A phenylalanine in a loop was the landmark of this site, lending its ring to a largely hydrophobic surface with a few acidic residues. The target was a PEP-CTERM sorting domain-containing protein from Sphaerotilaceae, and the binder was a nanobody. Every structure and binding outcome here was computed, not measured.

Target sequence: MKHRHLLAAGLLSLAGLTSAQAAVVNLAANGNWNDFLVGELLAVDGGLGWIDNSGEALSFSFTVAAGTVGRLTVVDAGFAGDVFSVVAKGVGLGNTSAVAVQGYAAAPDAGTDFDLALTTPAFSRGIYAFQAGTYSVSGLLVQSVLDDFGPLNSTVGALKLEVSAVPEPATVTLLLAGLGLAGAARRRRTQ

Starting nanobody: QVQLVESGGGLVQPGGSLRLSCAASGFAFGIYDMNWVRQPPGKGLEWVSGISGFDGTTTYADSVEGRFTIIRDNDKKMVYLQMTSLKTEDTAVYYCARYPNYKSRGTLGHEGQGTQVTVSS

Modelled complex:
């Protein structure tokens, strides 16, 4: 039985060859939500990274066209109280917003209504800016809603990409200075 | 919106059978364990059975093991409880639930209206 945290025997599959299977979703710059899961028991690697419905590690690839700026929005859903770390091209972009740790019984529950989650402060979110370029984004659950046994380690979230034209030169200068977009990793928070 | 809708209850004689259904919507069904809980007349909630979202592993309360079978269909987002050899003690409102705490002091709850099962001569 693999009920959440039973049977450390799930680690017995470690005896096999490493399986670096990964799902990659091409993320369109259309502002539509694309969901991901976290599920310690569902994940092929037993980890807390973003996964698809088959439990395979999941990343999102996208291109921000020349002359545009990309905005990636990441939101927690399901039960409120989860936080993700977000990584692009292997560089940490920082965590989604800080929220209180919650027990599942009292936590607000947005299910898969990502618009509701985005407008409800109890749900963690991150907004990340990207200059023109090609990117791969993934994430990891770093704070979980609690059940009676500890971290639930299961949730759903989503992300979306929107692009806008680079504003007039004077406005672009102010935006780049304010956002720190001068070729560095997007929303980089490493020290 | 998150919904769980139970159906299939009714009046049955002792020794009879019923199959309960639970339709789920508005949440990521496959990552949650699903459970049946029941509320006998004048009593609190009692956990009945659970089924894992990951591998389909089933668990049962001692009072129903061997008589009840829990089944899930992730494609249809359905949970079922096949009940056989029913006893008058099985009379209750039955609910499906995503997060029962059958091992600790209680946060058992339900999100739907439930379905009445009455076992009587």
């Amino acid at each position: 039985m693999k009920h959440r945290h039973l049977l450390a025997a799930g680690l017995l599959s470690l005896a096999g060859l490493t399986s670096a299977q990964a799902a990659v979703v091409n993320l369109a710059a259309n502002g539509n939500w694309n969901d991901f899961l976290v599920g310690e028991l569902l994940a092929v690697d037993g980890g807390l990274g973003w996964i698809d419905n088959s439990g395979e590690a999941l990343s999102f690839s996208f291109t921000v066209a020349a002359g545009t700026v990309g905005r990636l929005t990441v939101v927690d859903a399901g039960f409120a109280g989860d936080v993700f770390s977000v990584v692009a091209k292997g560089v940490g972009l920082g965590n989604t917003s800080a929220v209180a740790v919650q027990g599942y019984a009292a936590a607000p529950d947005a299910g898969t209504d990502f618009d509701l989650a985005l407008t409800t402060p109890a749900f963690s979110r991150g907004i990340y800016a990207f200059q023109a370029g090609t990117y791969s984004v993934s994430g990891l659950l770093v704070q979980s809603v609690l059940d009676d046994f500890g971290p639930l380690n299961s949730t759903v979230g989503a992300l979306k990409l929107e692009v806008s034209a680079v504003p007039e030169p004077a406005t672009v200068t102010l935006l780049l200075a304010g956002l720190g977009l001068a070729g560095a990793a997007r929303r980089r928070r490493t020290q | 919106q998150v919904q769980l809708v139970e159906s299939g209850g009714g009046l049955v004689q002792p020794g009879g059978s019923l199959r309960l259904s639970c339709a789920a919507s508005g949440f990521a069904f496959g990552i949650y364990d699903m459970n049946w809980v029941r509320q006998p007349p004048g009593k609190g909630l009692e956990w009945v059975s659970g089924i894992s979202g990951f591998d389909g592993t089933t668990t049962y309360a001692d009072s129903v093991e061997g008589r009840f079978t829990i089944i899930r269909d992730n494609d249809k987002k359905m949970v079922y409880l096949q009940m056989t050899s029913l006893k008058t003690e099985d009379t209750a409102v039955y609910y499906c639930a995503r997060y029962p705490n059958y091992k600790s002091r209680g946060t058992l709850g339900h999100e739907g209206q439930g379905t009445q099962v009455t076992v009587s001569s």

Numbering ran sequentially along each chain, with no antibody scheme. At the start, that target phenylalanine, Phe79, lay against binder Tyr32 and Tyr99, while binder Arg98 formed a salt bridge with target Asp109. Each design was made from, and compared with, the best so far, which we'll call the parent.

## Gly26Phe

In predicted binding, the Gly26Phe design was impaired. The glycine had made a backbone-to-backbone hydrogen bond with target Thr112, and with phenylalanine the binder could not be placed reliably. Having no side chain probably let glycine bring the backbones close. It stayed.

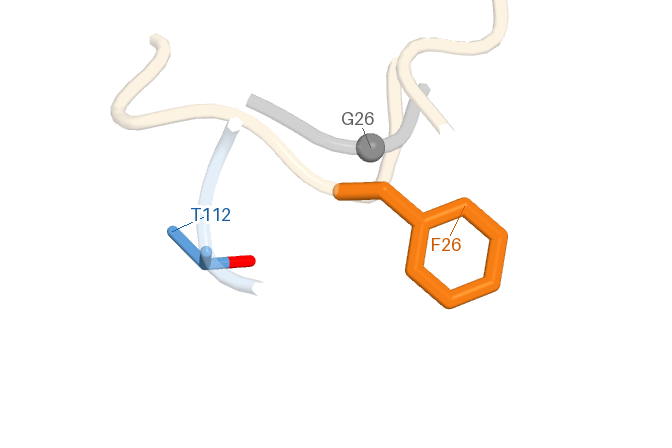
Gly26Phe is shown with the old residue in gray, the new side chain in orange and target Thr112 in blue. Dashes in these pictures mark polar contacts in a single prediction; the text follows the consensus of the predictions, so the two can differ.

## Tyr32Phe and Phe54Val

Set against the parent, the design with Tyr32Phe and Phe54Val was predicted to bind better. Binder residue 32 lost its hydroxyl but still met target Phe79, while the smaller Val54 kept target Leu41 and released Leu42.

The binder also shifted. Its Pro100 reached target Phe79 and its Tyr102 reached Leu41, while its Tyr99 left Phe79 and its Asn101 lost a hydrogen bond to target Asp148. Neither replacement could be credited alone, and both were carried forward.

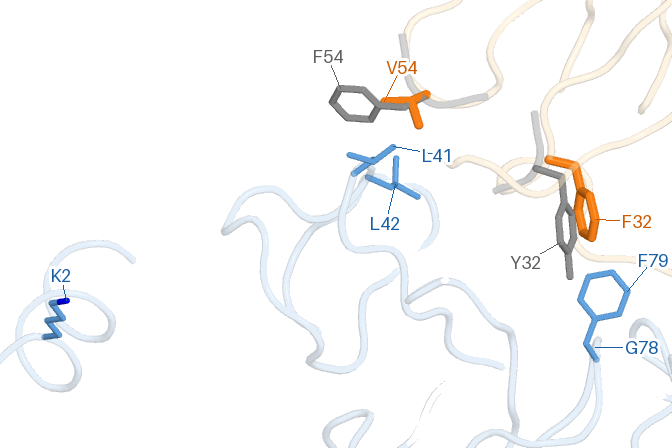
Tyr32Phe and Phe54Val are shown with target residues including Leu41, Leu42 and Phe79.

## Phe32Thr

After Phe32Thr, modelled binding deteriorated sharply. The ring had rested on target Phe79, and without it no convincing complex emerged. Tyrosine and phenylalanine had both made that contact, so threonine was probably too short and polar. The parent stood.

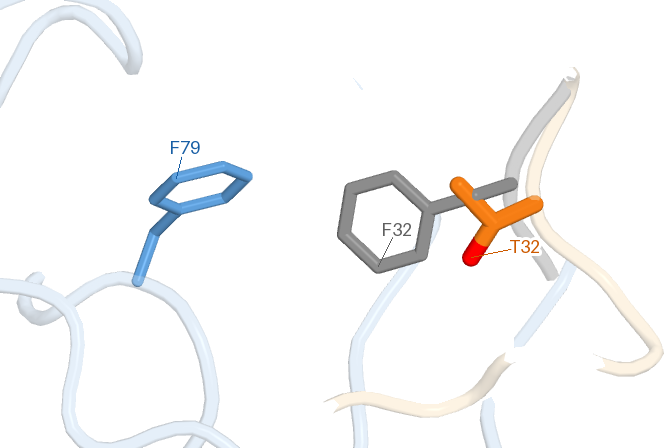
Phe32Thr is laid onto the parent's pose beside target Phe79.

## Lys103Arg

With Lys103Arg, binding was expected to increase over the parent's. Lysine had grazed target Asp147 and Phe149, whereas arginine only brushed Phe149. Both carry a positive charge, and these contacts did not explain the gain. This design became the parent.

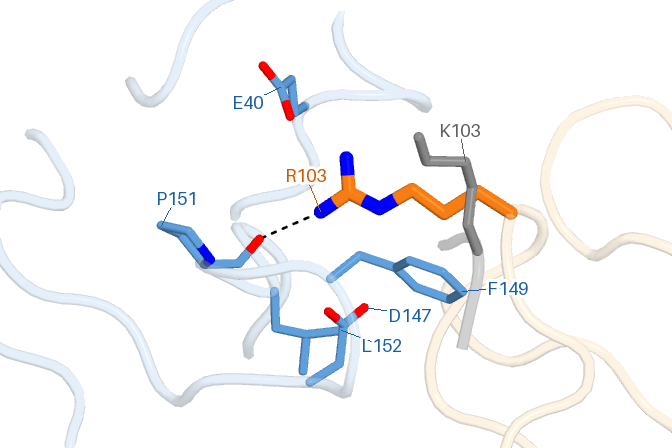
Lys103Arg is shown with target residues including Asp147, Phe149 and Pro151.

## Phe27Thr

Under Phe27Thr, the predicted interface became much weaker. The phenylalanine had only skimmed target Gly111 and Thr112, yet its removal left the binder's position uncertain. Perhaps the ring supported the nanobody's own first binding loop, as it often does in antibodies. Phe27 was retained.

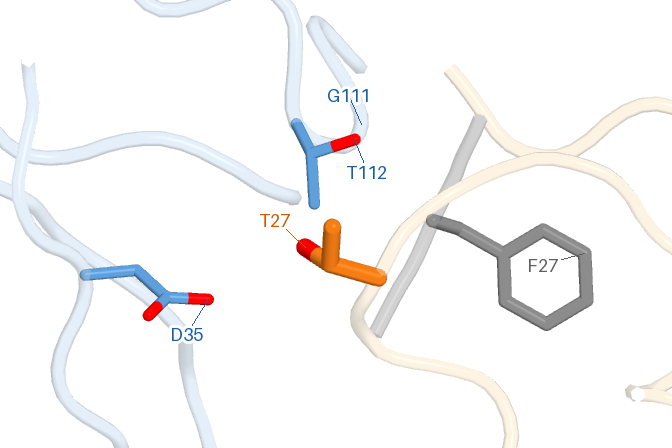
Phe27Thr is laid onto the parent's pose near target Asp35, Gly111 and Thr112.

## Ile31Tyr

As for computed binding, the Ile31Tyr design was severely impaired. Isoleucine had nestled against target Leu37 and Thr155, while the tyrosine design had no dependable placement. A long ring with a polar tip may not have fitted that space, and the replacement was dropped.

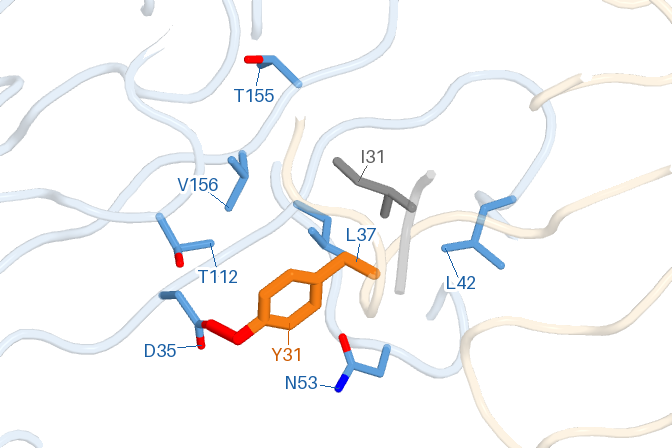
Ile31Tyr is shown among target residues including Leu37, Leu42 and Thr155.

## Pro100Val and Ser104Glu

Beside the parent, the design with Pro100Val and Ser104Glu was predicted to be far inferior. Proline had contacted target Phe79, Tyr104 and Leu152, and serine had just reached target Phe149. Afterward, no arrangement was trustworthy. Losing proline's rigidity or adding negative charge at a site bearing aspartates could have been responsible. Neither replacement was kept.

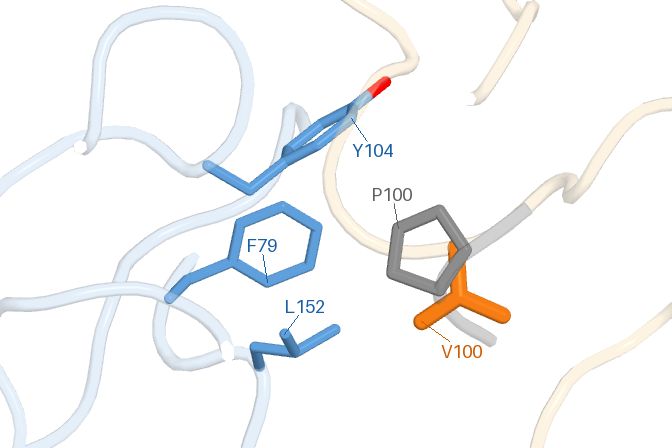
Pro100Val is laid onto the parent's pose with target Phe79, Tyr104 and Leu152.

## Asn101Val

Following Asn101Val, predicted binding fell steeply. Asparagine had leaned on target Leu152, but valine held no consistent contact. A hydrophobic side chain might seem a natural partner for leucine, but valine's branching near the backbone may have disturbed the loop. Asn101 remained.

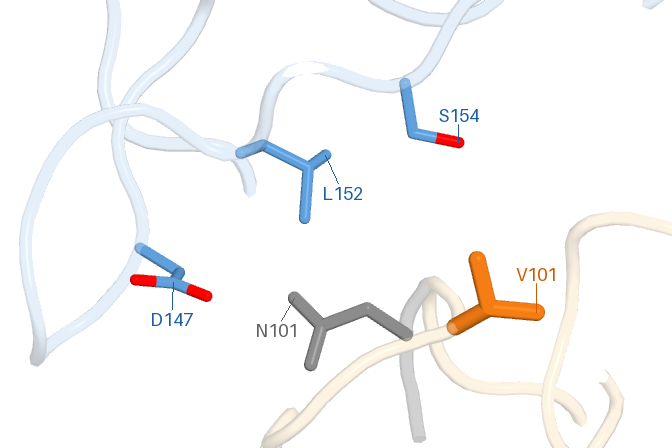
Asn101Val is shown with target Asp147, Leu152 and Ser154.

## Gly30Met

Once Gly30Met was introduced, binding was expected to rise above the parent's. Glycine had made no lasting contact, whereas methionine lay against target Leu37, Leu42 and Asn53. Its flexible, nonpolar side chain plausibly covered leucine surface that glycine could not. The binder also moved, bringing its Ser104 against target Tyr104. This became the new parent.

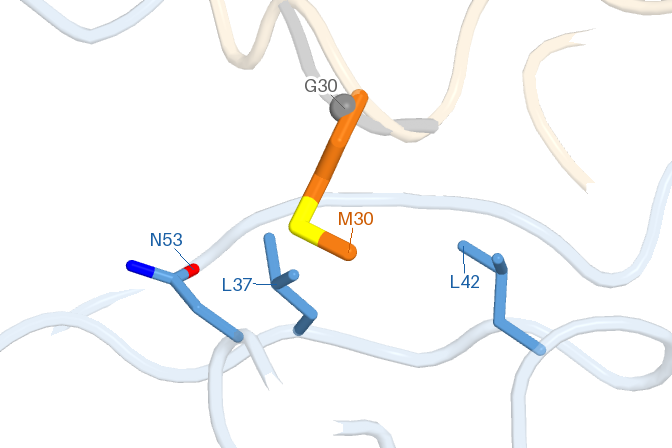
Gly30Met is shown with target Leu37, Leu42 and Asn53.

## Ala28Asp and Asn101Arg

With Ala28Asp and Asn101Arg, the modelled interface became far weaker. Alanine had touched target Val156 and asparagine target Leu152, and now the binder lacked a credible position. Both replacements put charge where the partner was hydrophobic, a likely cost, although their effects could not be separated. Both were discarded.

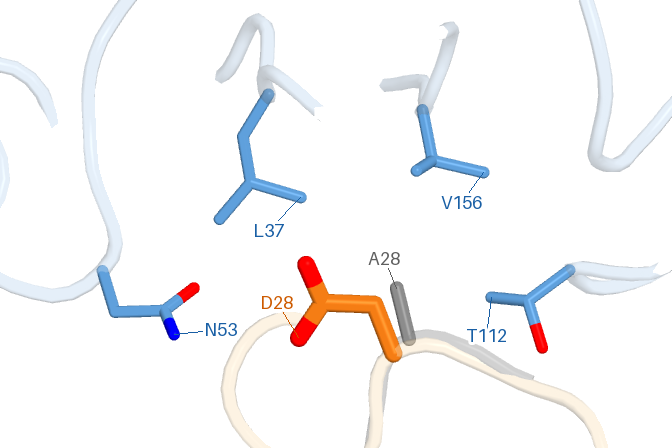
Ala28Asp is laid onto the parent's pose near target Leu37, Asn53, Thr112 and Val156.

## Ser104Gly

Binding-wise, the Ser104Gly design was predicted to be essentially unchanged. Serine's contact with target Tyr104 disappeared, but the binder shifted and its Tyr99 met that ring instead, possibly compensating. The parent kept its serine.

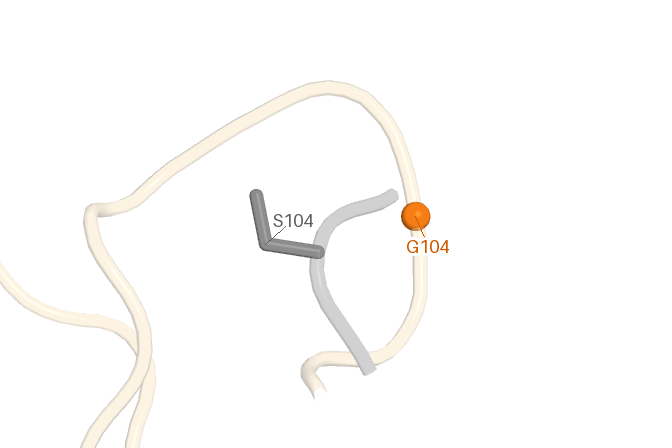
Ser104Gly is shown with the parent laid onto the new pose and no target residue close enough to draw.

## Arg103Lys

Compared with the parent, the Arg103Lys design was about equal in predicted binding. By this stage arginine had a salt bridge with target Asp147 and rested on Phe149. Lysine merely grazed Phe149, and binder Ser104 lost target Tyr104. These losses had surprisingly little effect, so arginine's earlier advantage may have depended on the pose before Gly30Met. Arg103 stayed.

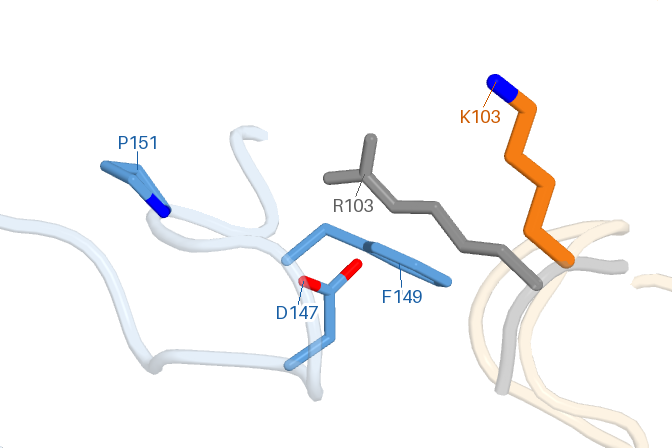
Arg103Lys is shown with target Asp147, Phe149 and Pro151.

## Phe27His

After Phe27His, computed binding worsened greatly. Light contact with target Gly111 and Thr112 again gave way to an unresolved placement. Histidine kept a ring, though a smaller, more polar one. Together with the threonine result, this suggested a need for hydrophobic bulk, and the parent was unchanged.

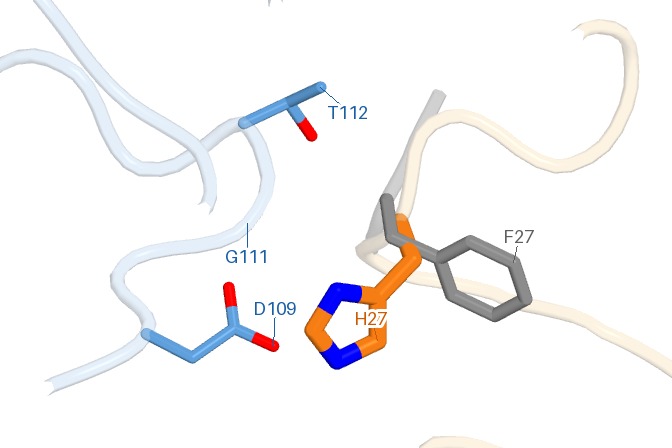
Phe27His is laid onto the parent's pose near target Asp109, Gly111 and Thr112.

## Ser104Tyr

With Ser104Tyr, binding was expected to stay roughly level with the parent's. The serine had touched the target's own Tyr104, but the pose changed and the new tyrosine found no stable partner. As with glycine, that contact appeared dispensable. The replacement was not adopted.

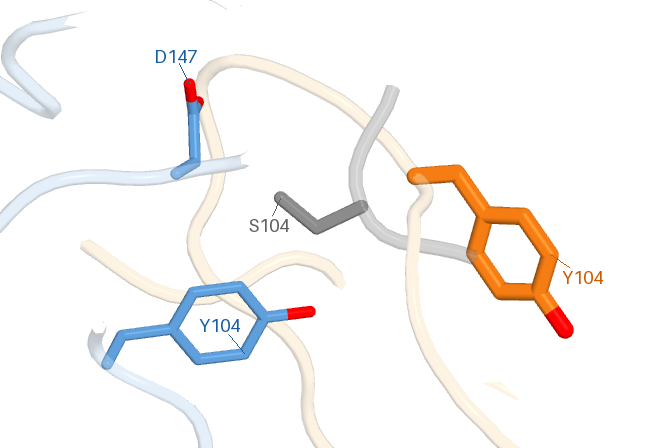
Binder Ser104Tyr is shown with target Tyr104 and Asp147.

## Arg98Lys and Pro100Asn

Under Arg98Lys and Pro100Asn, the interface was predicted to become much weaker. Lysine kept the charge but lost the salt bridge to target Asp109. Asparagine only brushed target Phe79, where proline had engaged Phe79, Tyr104 and Leu152.

The binder moved, setting its Asn101 against target Tyr104 and its Tyr102 against Phe79 and Leu152. Meanwhile its Ile31, Arg103 and Ser104 lost their packing against target Leu37, Phe149 and Tyr104, respectively. Either replacement could have driven the decline, and neither was kept.

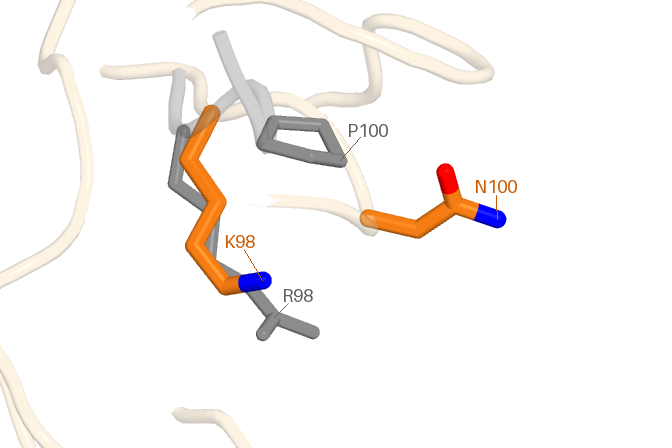
Arg98Lys and Pro100Asn are shown with the parent laid onto the new pose and no target residue close enough to draw.

## What the predictions favored

The best design of the series carried Gly30Met, Tyr32Phe, Phe54Val and Lys103Arg. It was predicted to bind far better than the start, with a confidently modelled interface.

Its sequence: QVQLVESGGGLVQPGGSLRLSCAASGFAFMIFDMNWVRQPPGKGLEWVSGISGVDGTTTYADSVEGRFTIIRDNDKKMVYLQMTSLKTEDTAVYYCARYPNYRSRGTLGHEGQGTQVTVSS

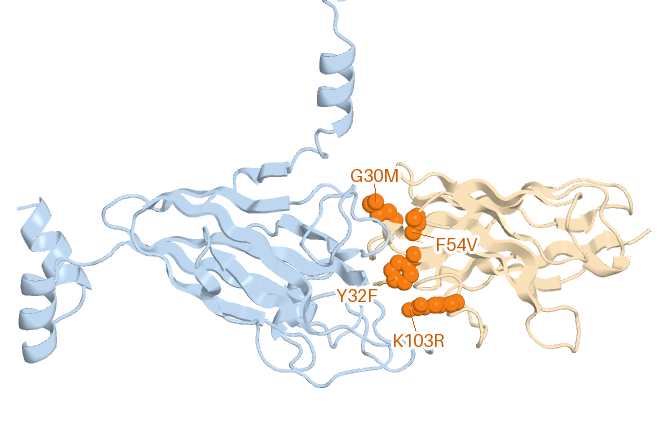
The whole complex is shown with the target in pale blue, the binder in pale orange and side chains that differ from the start as orange spheres.

So what did this target want? The predictions favored well-fitted nonpolar side chains on two patches. On one, binder Ala28, Met30, Ile31 and Val54 together covered target Leu37, Leu41, Leu42 and Val156. On the other, an aromatic ring at binder position 32 met target Phe79, binder Pro100 spanned Phe79, Tyr104 and Leu152, and binder Asn101 leaned on Leu152.

Around these, the favored binder kept Gly26 for backbone hydrogen bonding, Phe27 probably for loop support, and Arg98 opposite target Asp109, although Arg98 and Pro100 were never changed alone. In the best design, position 103 accepted arginine or lysine, and 104 accepted serine, glycine or tyrosine.

The predictions argued against large rings at binder positions 26 and 31, smaller polar residues at 27 and 32, valine at 101 and, less certainly, charges facing the hydrophobic patches.